# Nanobody substitutions against a lipocalin-like protein from Epilithonimonas

Target sequence: MIKFLKKIFSSRNVIVEQSLLGNWKAIEFNDQKIEKVGFIDVNLNFQKEFVEIDTKLNSFGGLVETNSSGNWNLFGSILKTNFGESSAQSEVQFLDSNTIIFTPDPFFNSETVPFSKYVRDQN

Starting nanobody, numbered sequentially like the target: DVQLVESGGGLVQPGGSLRLSCAASESIEGIIFMAWYRQGPGEQRELVAVIFSNGRQLYADSVKGRFTISRDNAKNMVYLLMSNLRPEDTAVYYCNRGDEDPWGQGTQVTVSS

Co-folded model of the target and the binder:
Amino acid sequence: MIKFLKKIFSSRNVIVEQSLLGNWKAIEFNDQKIEKVGFIDVNLNFQKEFVEIDTKLNSFGGLVETNSSGNWNLFGSILKTNFGESSAQSEVQFLDSNTIIFTPDPFFNSETVPFSKYVRDQN
Amino acid sequence: DVQLVESGGGLVQPGGSLRLSCAASESIEGIIFMAWYRQGPGEQRELVAVIFSNGRQLYADSVKGRFTISRDNAKNMVYLLMSNLRPEDTAVYYCNRGDEDPWGQGTQVTVSS
């Protein structure tokens, strides 16, 4: 019975973690401030023990880009991230196998981006 | 639309410093990023620096190590501290959210010996 319960919990956790792995592209940041700027491109690469974030802003022929990485853990549907001295907690919801929602967005600021949507980048 | 007013420009010698200010008509706390742009004589407007709501800062290669962008959400202000100024930094400087708001008049920075 304990083995069976552990297997069930492991399957659920493994399934959610495995579904996060890979590349994701931001398509929606909640509210009136960010999707309208159209110049920002946010890409995530979830790997087993870390997540990379690539942020590009292309405006008026100027390109600025940053890449950063942090640790992540998933407990149930709660994603916890740590990028050095900054950490965040978000609820993860899959709309389908290729579309996820973070509530709030853990990569910018939970008070600024209370909701974000990403699609799997299949390149 | 957010109205933006730039100030703090002026005439400065090479190697000098200036601090530019950008005052916003509305709270910037909910804005994911603010940016400084500049436009030299006969040139297109170009991105200089970006500050995100999470405090991340990005810079054009031409100003890295010399310029510092910052924001004060409580005062609805964005700043650009420019150090070690060079003649090629001569331009009108503007703040904006990637052309989402009306452009202000900008503030002229002139670096000349």

All structures were modelled, and each change's effect on binding was computed rather than measured.

## 1. Phe52Thr, Leu58Met and Gly98Phe

The first variant combined Phe52Thr and Leu58Met in CDR2 with Gly98Phe in CDR3, and was predicted to boost binding greatly. Gly98 had only grazed the target, whereas Phe98 lay against target Phe39, Ile40, Leu57 and Ser59, plausibly covering exposed hydrophobic surface. Flexible Met58 kept leucine's contacts with target Val64, Glu65 and Thr66 and added Thr55 and Leu57. The smaller Thr52 gave up target Ile40 and Thr55 but retained Phe108. No single substitution could be credited, and all three entered the baseline, the best design so far.

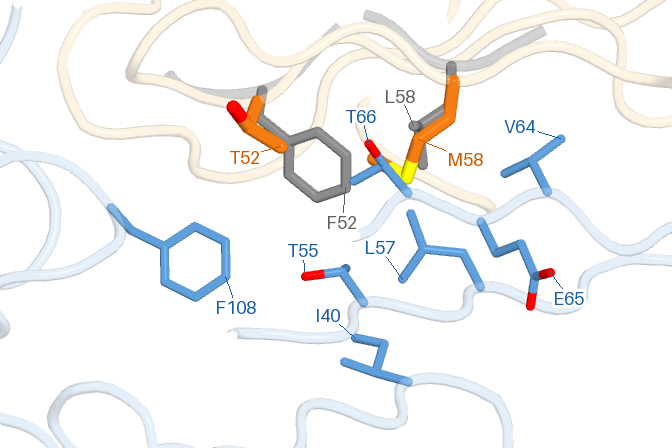
Leu58Met and Phe52Thr near target Thr55, Leu57, Val64 and Phe108, with old side chains gray, new ones orange and target residues blue. Each close-up shows one of several predicted models, with close polar atoms joined by dashes; the discussion ignores those that don't recur across predictions.

## 2. Phe33Leu, Val50Gly and Asn54Leu

Phe33Leu in CDR1, with Val50Gly and Asn54Leu in CDR2, gave a far poorer predicted binder, which could not be placed reliably on the target. In the baseline, Phe33 covered target Ile40, Leu57 and Phe108, Val50 met Leu57 and Val64, and Asn54 hydrogen-bonded to the backbone of target Phe107. The variant probably sacrificed both nonpolar bulk and a polar anchor.

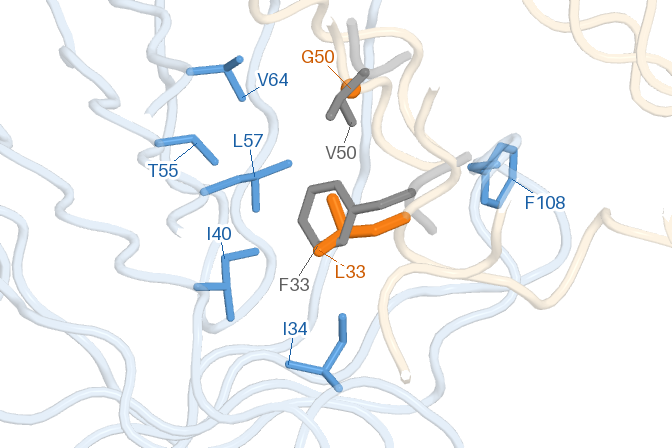
Phe33Leu and Val50Gly beside target Ile40, Leu57, Val64 and Phe108.

## 3. Thr52Phe and Arg56Leu

Thr52Phe and Arg56Leu, both in CDR2, were predicted to be highly damaging, and no dependable pose emerged. Thr52 had touched target Phe108, while Arg56 had hydrogen-bonded to target Ser68 and the Phe107 backbone. Leucine's side chain cannot form those bonds, but their loss could not be separated from the added bulk at 52.

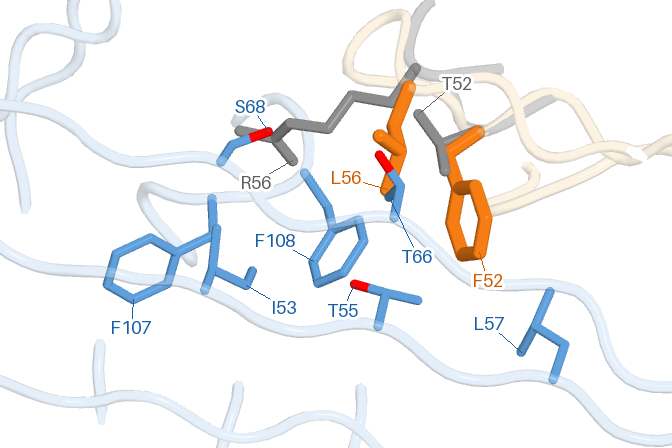
Arg56Leu and Thr52Phe, laid onto the baseline's pose, near target Ser68, Phe107 and Phe108.

## 4. Arg56Ile and Asp99Asn

With Arg56Ile in CDR2 and Asp99Asn in CDR3, the modelled interaction got stronger. Ile56 replaced arginine's hydrogen bonds with packing against target Thr66 and Phe107, which suggested that this site could use a nonpolar side chain. Neutral Asn99 gave up aspartate's hydrogen bond to target Ser59 and its contact with Phe60, meeting target Val37 instead. Both substitutions were carried forward.

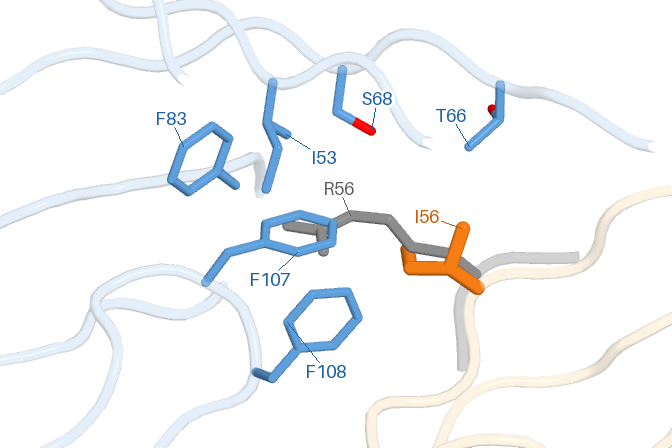
Arg56Ile among target Thr66, Ser68 and Phe107.

## 5. Ile32Ala and Asn54Thr

Ile32Ala in CDR1 and Asn54Thr in CDR2 were predicted to diminish binding sharply. Ile32 had nestled against target Phe29, Phe108 and Val113; alanine, presumably too short, held no lasting contact. Thr54 touched target Phe108 and Asn109 but lacked asparagine's bond to the Phe107 backbone, and binder Ile56 also lost Phe107.

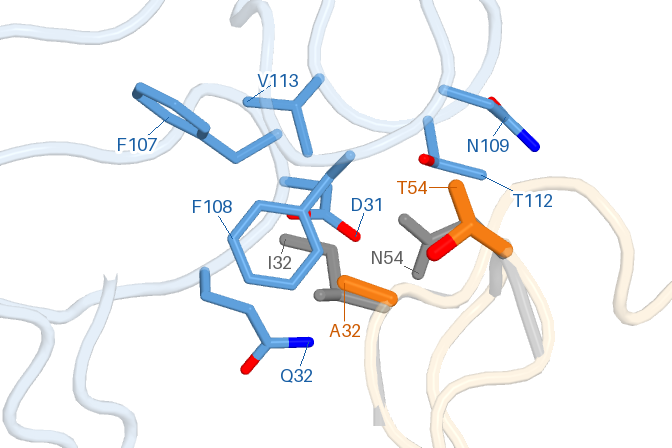
Asn54Thr and Ile32Ala near target Phe107, Phe108, Asn109 and Val113.

## 6. Glu29Arg, Phe33Met and Met58Leu

The variant carrying Glu29Arg and Phe33Met in CDR1 and Met58Leu in CDR2 was a poorer predicted binder. Arg29 removed a like-charge pairing with target Glu111 but only brushed that residue. Leu58 kept all of methionine's partners. Met33, however, held only target Leu57, where the broad phenyl ring had also reached Ile40, Thr55 and Phe108, and binder Ile32 lost target Phe29. Thinner CDR1 packing was the likeliest explanation.

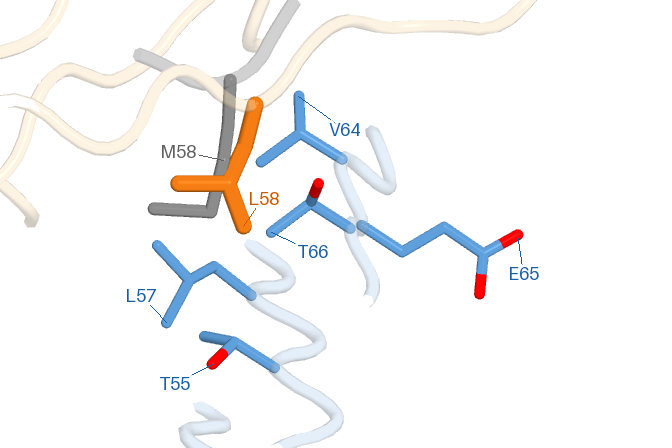
Met58Leu against target Thr55, Leu57, Val64, Glu65 and Thr66.

## 7. Gly30Pro, Ile56Phe and Phe98Ile

Gly30Pro, Ile56Phe and Phe98Ile, one in each CDR, weakened the modelled interaction. Pro30, like glycine, only skimmed target Thr112. Phe56 kept target Phe107 but lost Thr66, while Ile98 kept Leu57 and exchanged Ile40 and Ser59 for Phe39. Both replacements remained hydrophobic, so shape may have mattered as well as polarity. The baseline stood.

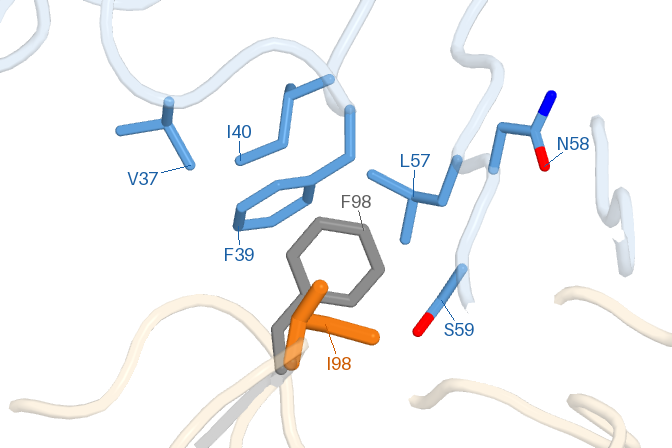
Phe98Ile near target Phe39, Ile40, Leu57 and Ser59.

## 8. Val50Tyr, Thr52Asn and Met58Leu

Three CDR2 substitutions, Val50Tyr, Thr52Asn and Met58Leu, were predicted to be severely damaging and left the binder's position uncertain. Leucine at 58 had been compatible with a pose before, so suspicion fell on the other two. Tyrosine may have crowded the space valine occupied against target Leu57 and Val64, and asparagine put a polar amide where threonine had met target Phe108.

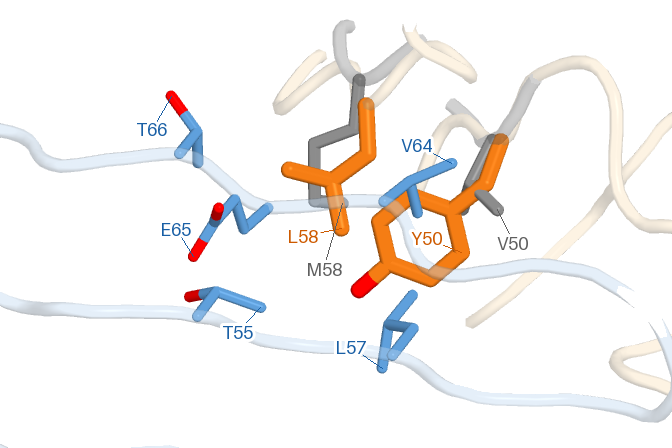
Met58Leu and Val50Tyr, superimposed on the baseline's pose, beside target Thr55, Leu57 and Val64.

## 9. Phe33Leu, Val50Glu, Ser53Arg and Phe98Val

Phe33Leu, Val50Glu, Ser53Arg and Phe98Val together made a much poorer predicted binder, again without a trustworthy pose. Binder residues 33, 50 and 98 had all converged on target Leu57, so the variant removed two rings from that hydrophobic patch and introduced a charge. It also replaced the small CDR2 serine that hydrogen-bonded to target Thr112. Any of these could have contributed.

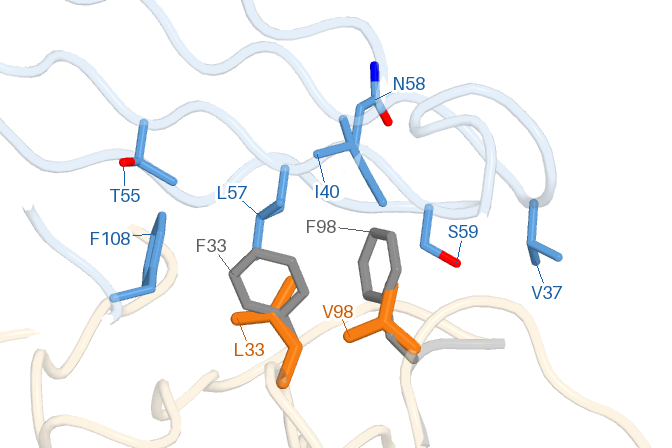
Phe98Val and Phe33Leu, placed on the baseline's pose, around target Ile40, Leu57 and Phe108.

## 10. Gly30His and Thr52Phe

Gly30His in CDR1 and Thr52Phe in CDR2 were predicted to diminish binding greatly, and no clear binding mode remained. Gly30 had made only glancing contact with target Thr112. Phenylalanine at 52 had been accommodated in the starting design, yet both variants restoring it lost their pose. Perhaps the remodelled interface left less room beside target Phe108, although this substitution was never tested alone.

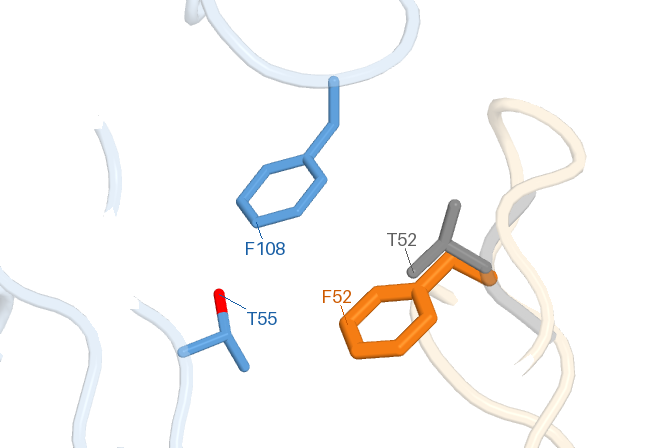
Thr52Phe next to target Thr55 and Phe108.

## 11. Glu29Ser, Asn54Tyr and Phe98Tyr

With Glu29Ser, Asn54Tyr and Phe98Tyr, the modelled interaction got much weaker. Ser29 removed the like charge near target Glu111. Tyr54 lay along target Phe107, Phe108 and Asn109, bonding to the backbone of Phe108 instead of Phe107. Tyr98 kept phenylalanine's packing and added hydrogen bonds to the backbone of target Phe39 and Asn58. Elsewhere, however, binder Tyr37 lost target Ser59 and binder Ile56 lost Phe107. The new bonds apparently did not compensate for disturbing established contacts.

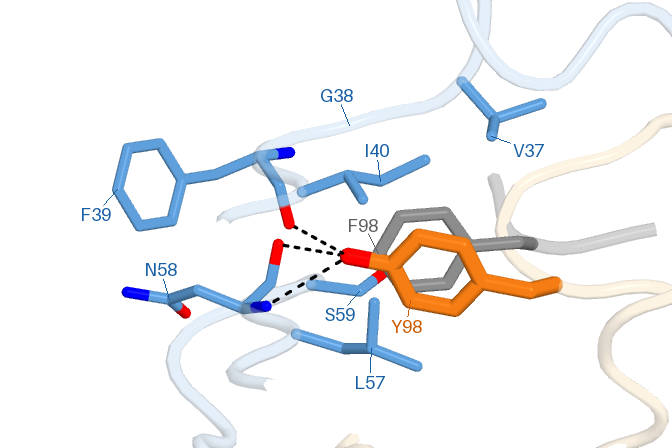
Phe98Tyr among target Phe39, Ile40, Leu57, Asn58 and Ser59.

## 12. Gly30Asn, Val50Trp, Met58Asn and Phe98Tyr

The combination of Gly30Asn, Val50Trp, Met58Asn and Phe98Tyr was predicted to be very damaging, with no reliable placement. Val50 and Met58 had both rested on target Leu57 and Val64. Tryptophan may have been too large there, and asparagine too short and polar to replace methionine. The roles of Asn30 and Tyr98 could not be resolved.

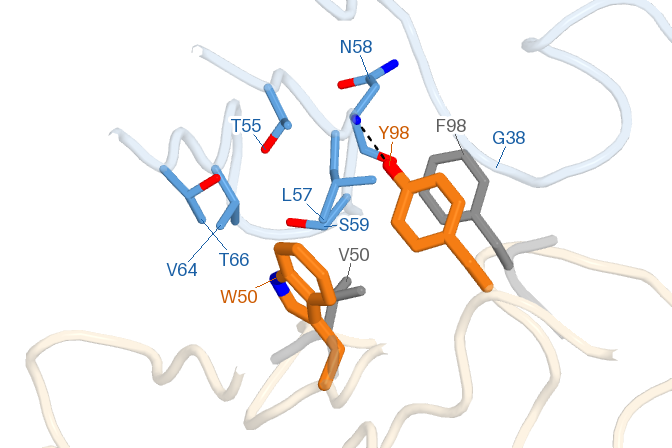
Phe98Tyr and Val50Trp near target Leu57, Ser59 and Val64.

## 13. Glu29Phe, Ile56Leu and Tyr59Gly

Glu29Phe in CDR1, with Ile56Leu and Tyr59Gly in CDR2, gave a far poorer predicted binder whose pose shifted. Phe29 found no stable partner, and Leu56 held target Thr66 but not Phe107. Binder framework Leu47 gained packing and a backbone hydrogen bond with target Gly61, but Ile32 lost target Phe108 and Val113, and Tyr37 lost its bond to target Ser59. Tyr59 had scarcely met the target, so its ring may have mattered by supporting the binder's own structure.

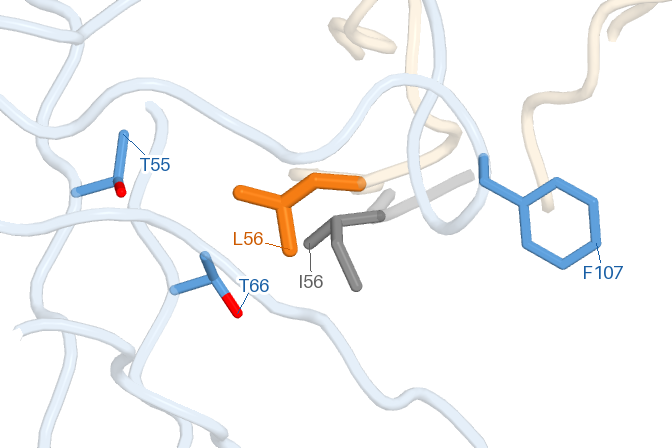
Ile56Leu near target Thr55, Thr66 and Phe107.

## 14. Glu29Ser, Ile31Thr, Gln57Pro and Tyr59Phe

Glu29Ser and Ile31Thr in CDR1, with Gln57Pro and Tyr59Phe in CDR2, were predicted to be advantageous, and all became part of the baseline. Thr31 and Phe59 kept their predecessors' faint contacts, with target Thr112 and with Leu63 and Val64 respectively, while Pro57 just reached target Thr66. Ser29 may have relieved repulsion from target Glu111, although removing that charge had not rescued earlier variants, and proline may have stiffened CDR2. The contacts alone did not explain the gain.

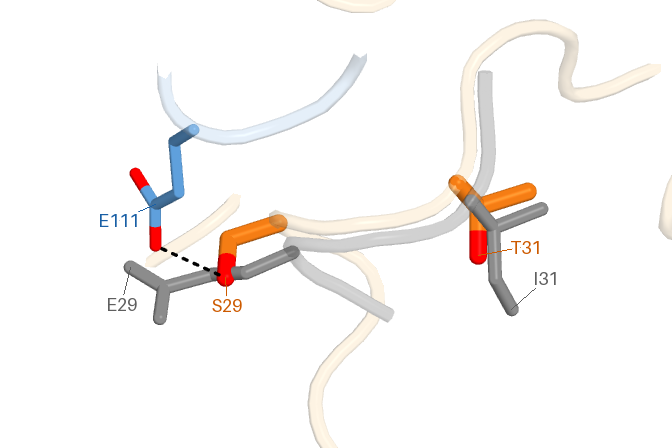
Glu29Ser and Ile31Thr with target Glu111.

## 15. Thr31Phe, Phe59Ile and Phe98Val

Thr31Phe, Phe59Ile and Phe98Val were predicted to diminish binding. Phe31 made no persistent contact, and Ile59 only grazed target Val64. Val98 retained target Ile40 and Leu57 and gained Phe39 but, like isoleucine earlier, missed Ser59, suggesting that the ring's reach was useful. Although binder Leu47 gained target Leu57, Ser53 stopped packing against target Thr112 and Ile56 against Phe107.

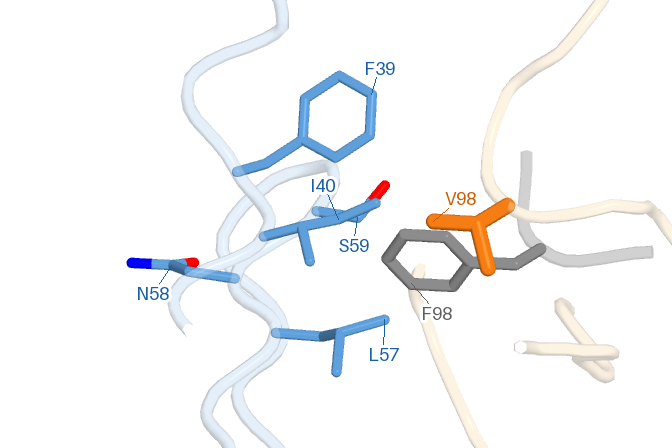
Phe98Val beside target Phe39, Ile40, Leu57 and Ser59.

## 16. Ser29Leu, Ile32Phe, Phe33Leu and Asn54Tyr

Ser29Leu, Ile32Phe and Phe33Leu in CDR1, plus Asn54Tyr in CDR2, made the modelled interaction far weaker. Leu29 had no steady partner. Phe32 left isoleucine's hydrophobic site, and Leu33 lost target Ile40, Thr55 and Leu57 while touching Phe108 and Thr112. Tyr54 packed against target Ser86, Phe108 and Asn109 but lacked asparagine's bonds to Ser86 and the Phe107 backbone. New hydrogen bonds from binder Ser53 and Asn99 seemingly could not offset these losses, and binder Asp61 approached the like-charged target Glu65.

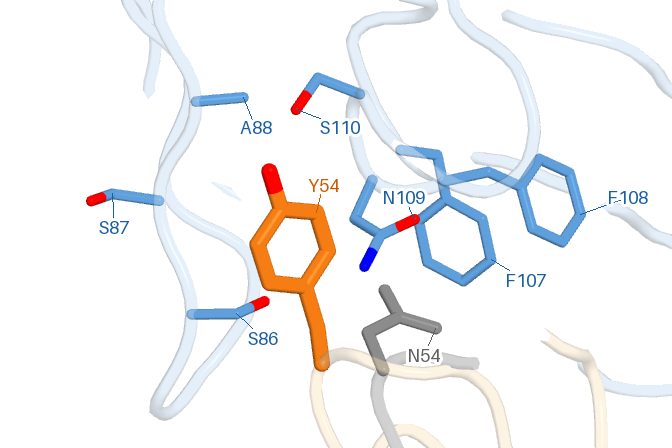
Asn54Tyr near target Ser86, Phe107, Phe108 and Asn109.

## What the predictions favored

Variant 14 was the best overall, a far better predicted binder than the start, with a confidently modelled interface. It carried Glu29Ser, Ile31Thr, Phe52Thr, Arg56Ile, Gln57Pro, Leu58Met, Tyr59Phe, Gly98Phe and Asp99Asn.

Final sequence: DVQLVESGGGLVQPGGSLRLSCAASESISGTIFMAWYRQGPGEQRELVAVITSNGIPMFADSVKGRFTISRDNAKNMVYLLMSNLRPEDTAVYYCNRFNEDPWGQGTQVTVSS

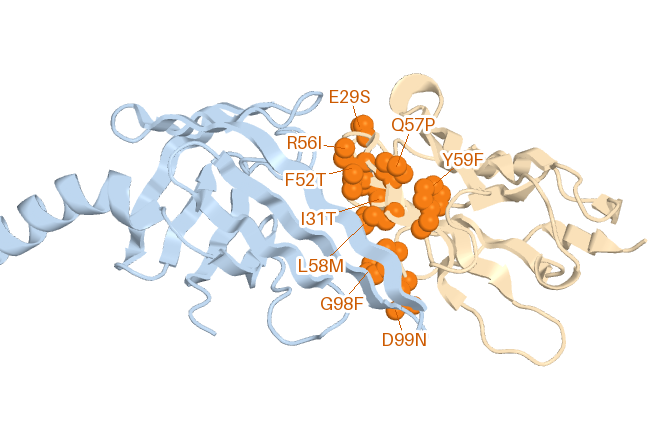
The final complex, with the target pale blue, the binder pale orange and side chains differing from the start shown as orange spheres.

Because substitutions always came in groups, each preference remained an inference. The predictions favored hydrophobic coverage of the target strands around Ile40, Leu57 and Val64, using phenyl rings at binder positions 33 and 98, compact valine at 50 and methionine at 58. Around target Phe107 and Phe108, they favored isoleucine at binder positions 32 and 56 and small threonine at 52.

The favored polar anchors were binder Asn54, bonding to target Ser86 and the Phe107 backbone, and Ser53, bonding to Thr112. In the binder framework, Tyr37 bonded to target Ser59 and joined Arg45 and Trp103 against target Phe60, while Leu47 covered Val64. At the edge, a small neutral residue at binder position 29 appeared suitable near target Glu111.

The predictions argued against smaller or nonaromatic residues at binder positions 33 and 98, glycine, charge or large rings at 50, restoring phenylalanine at 52, and replacing Ile32 or Asn54. They also disfavored gaining new hydrogen bonds at the expense of this established network.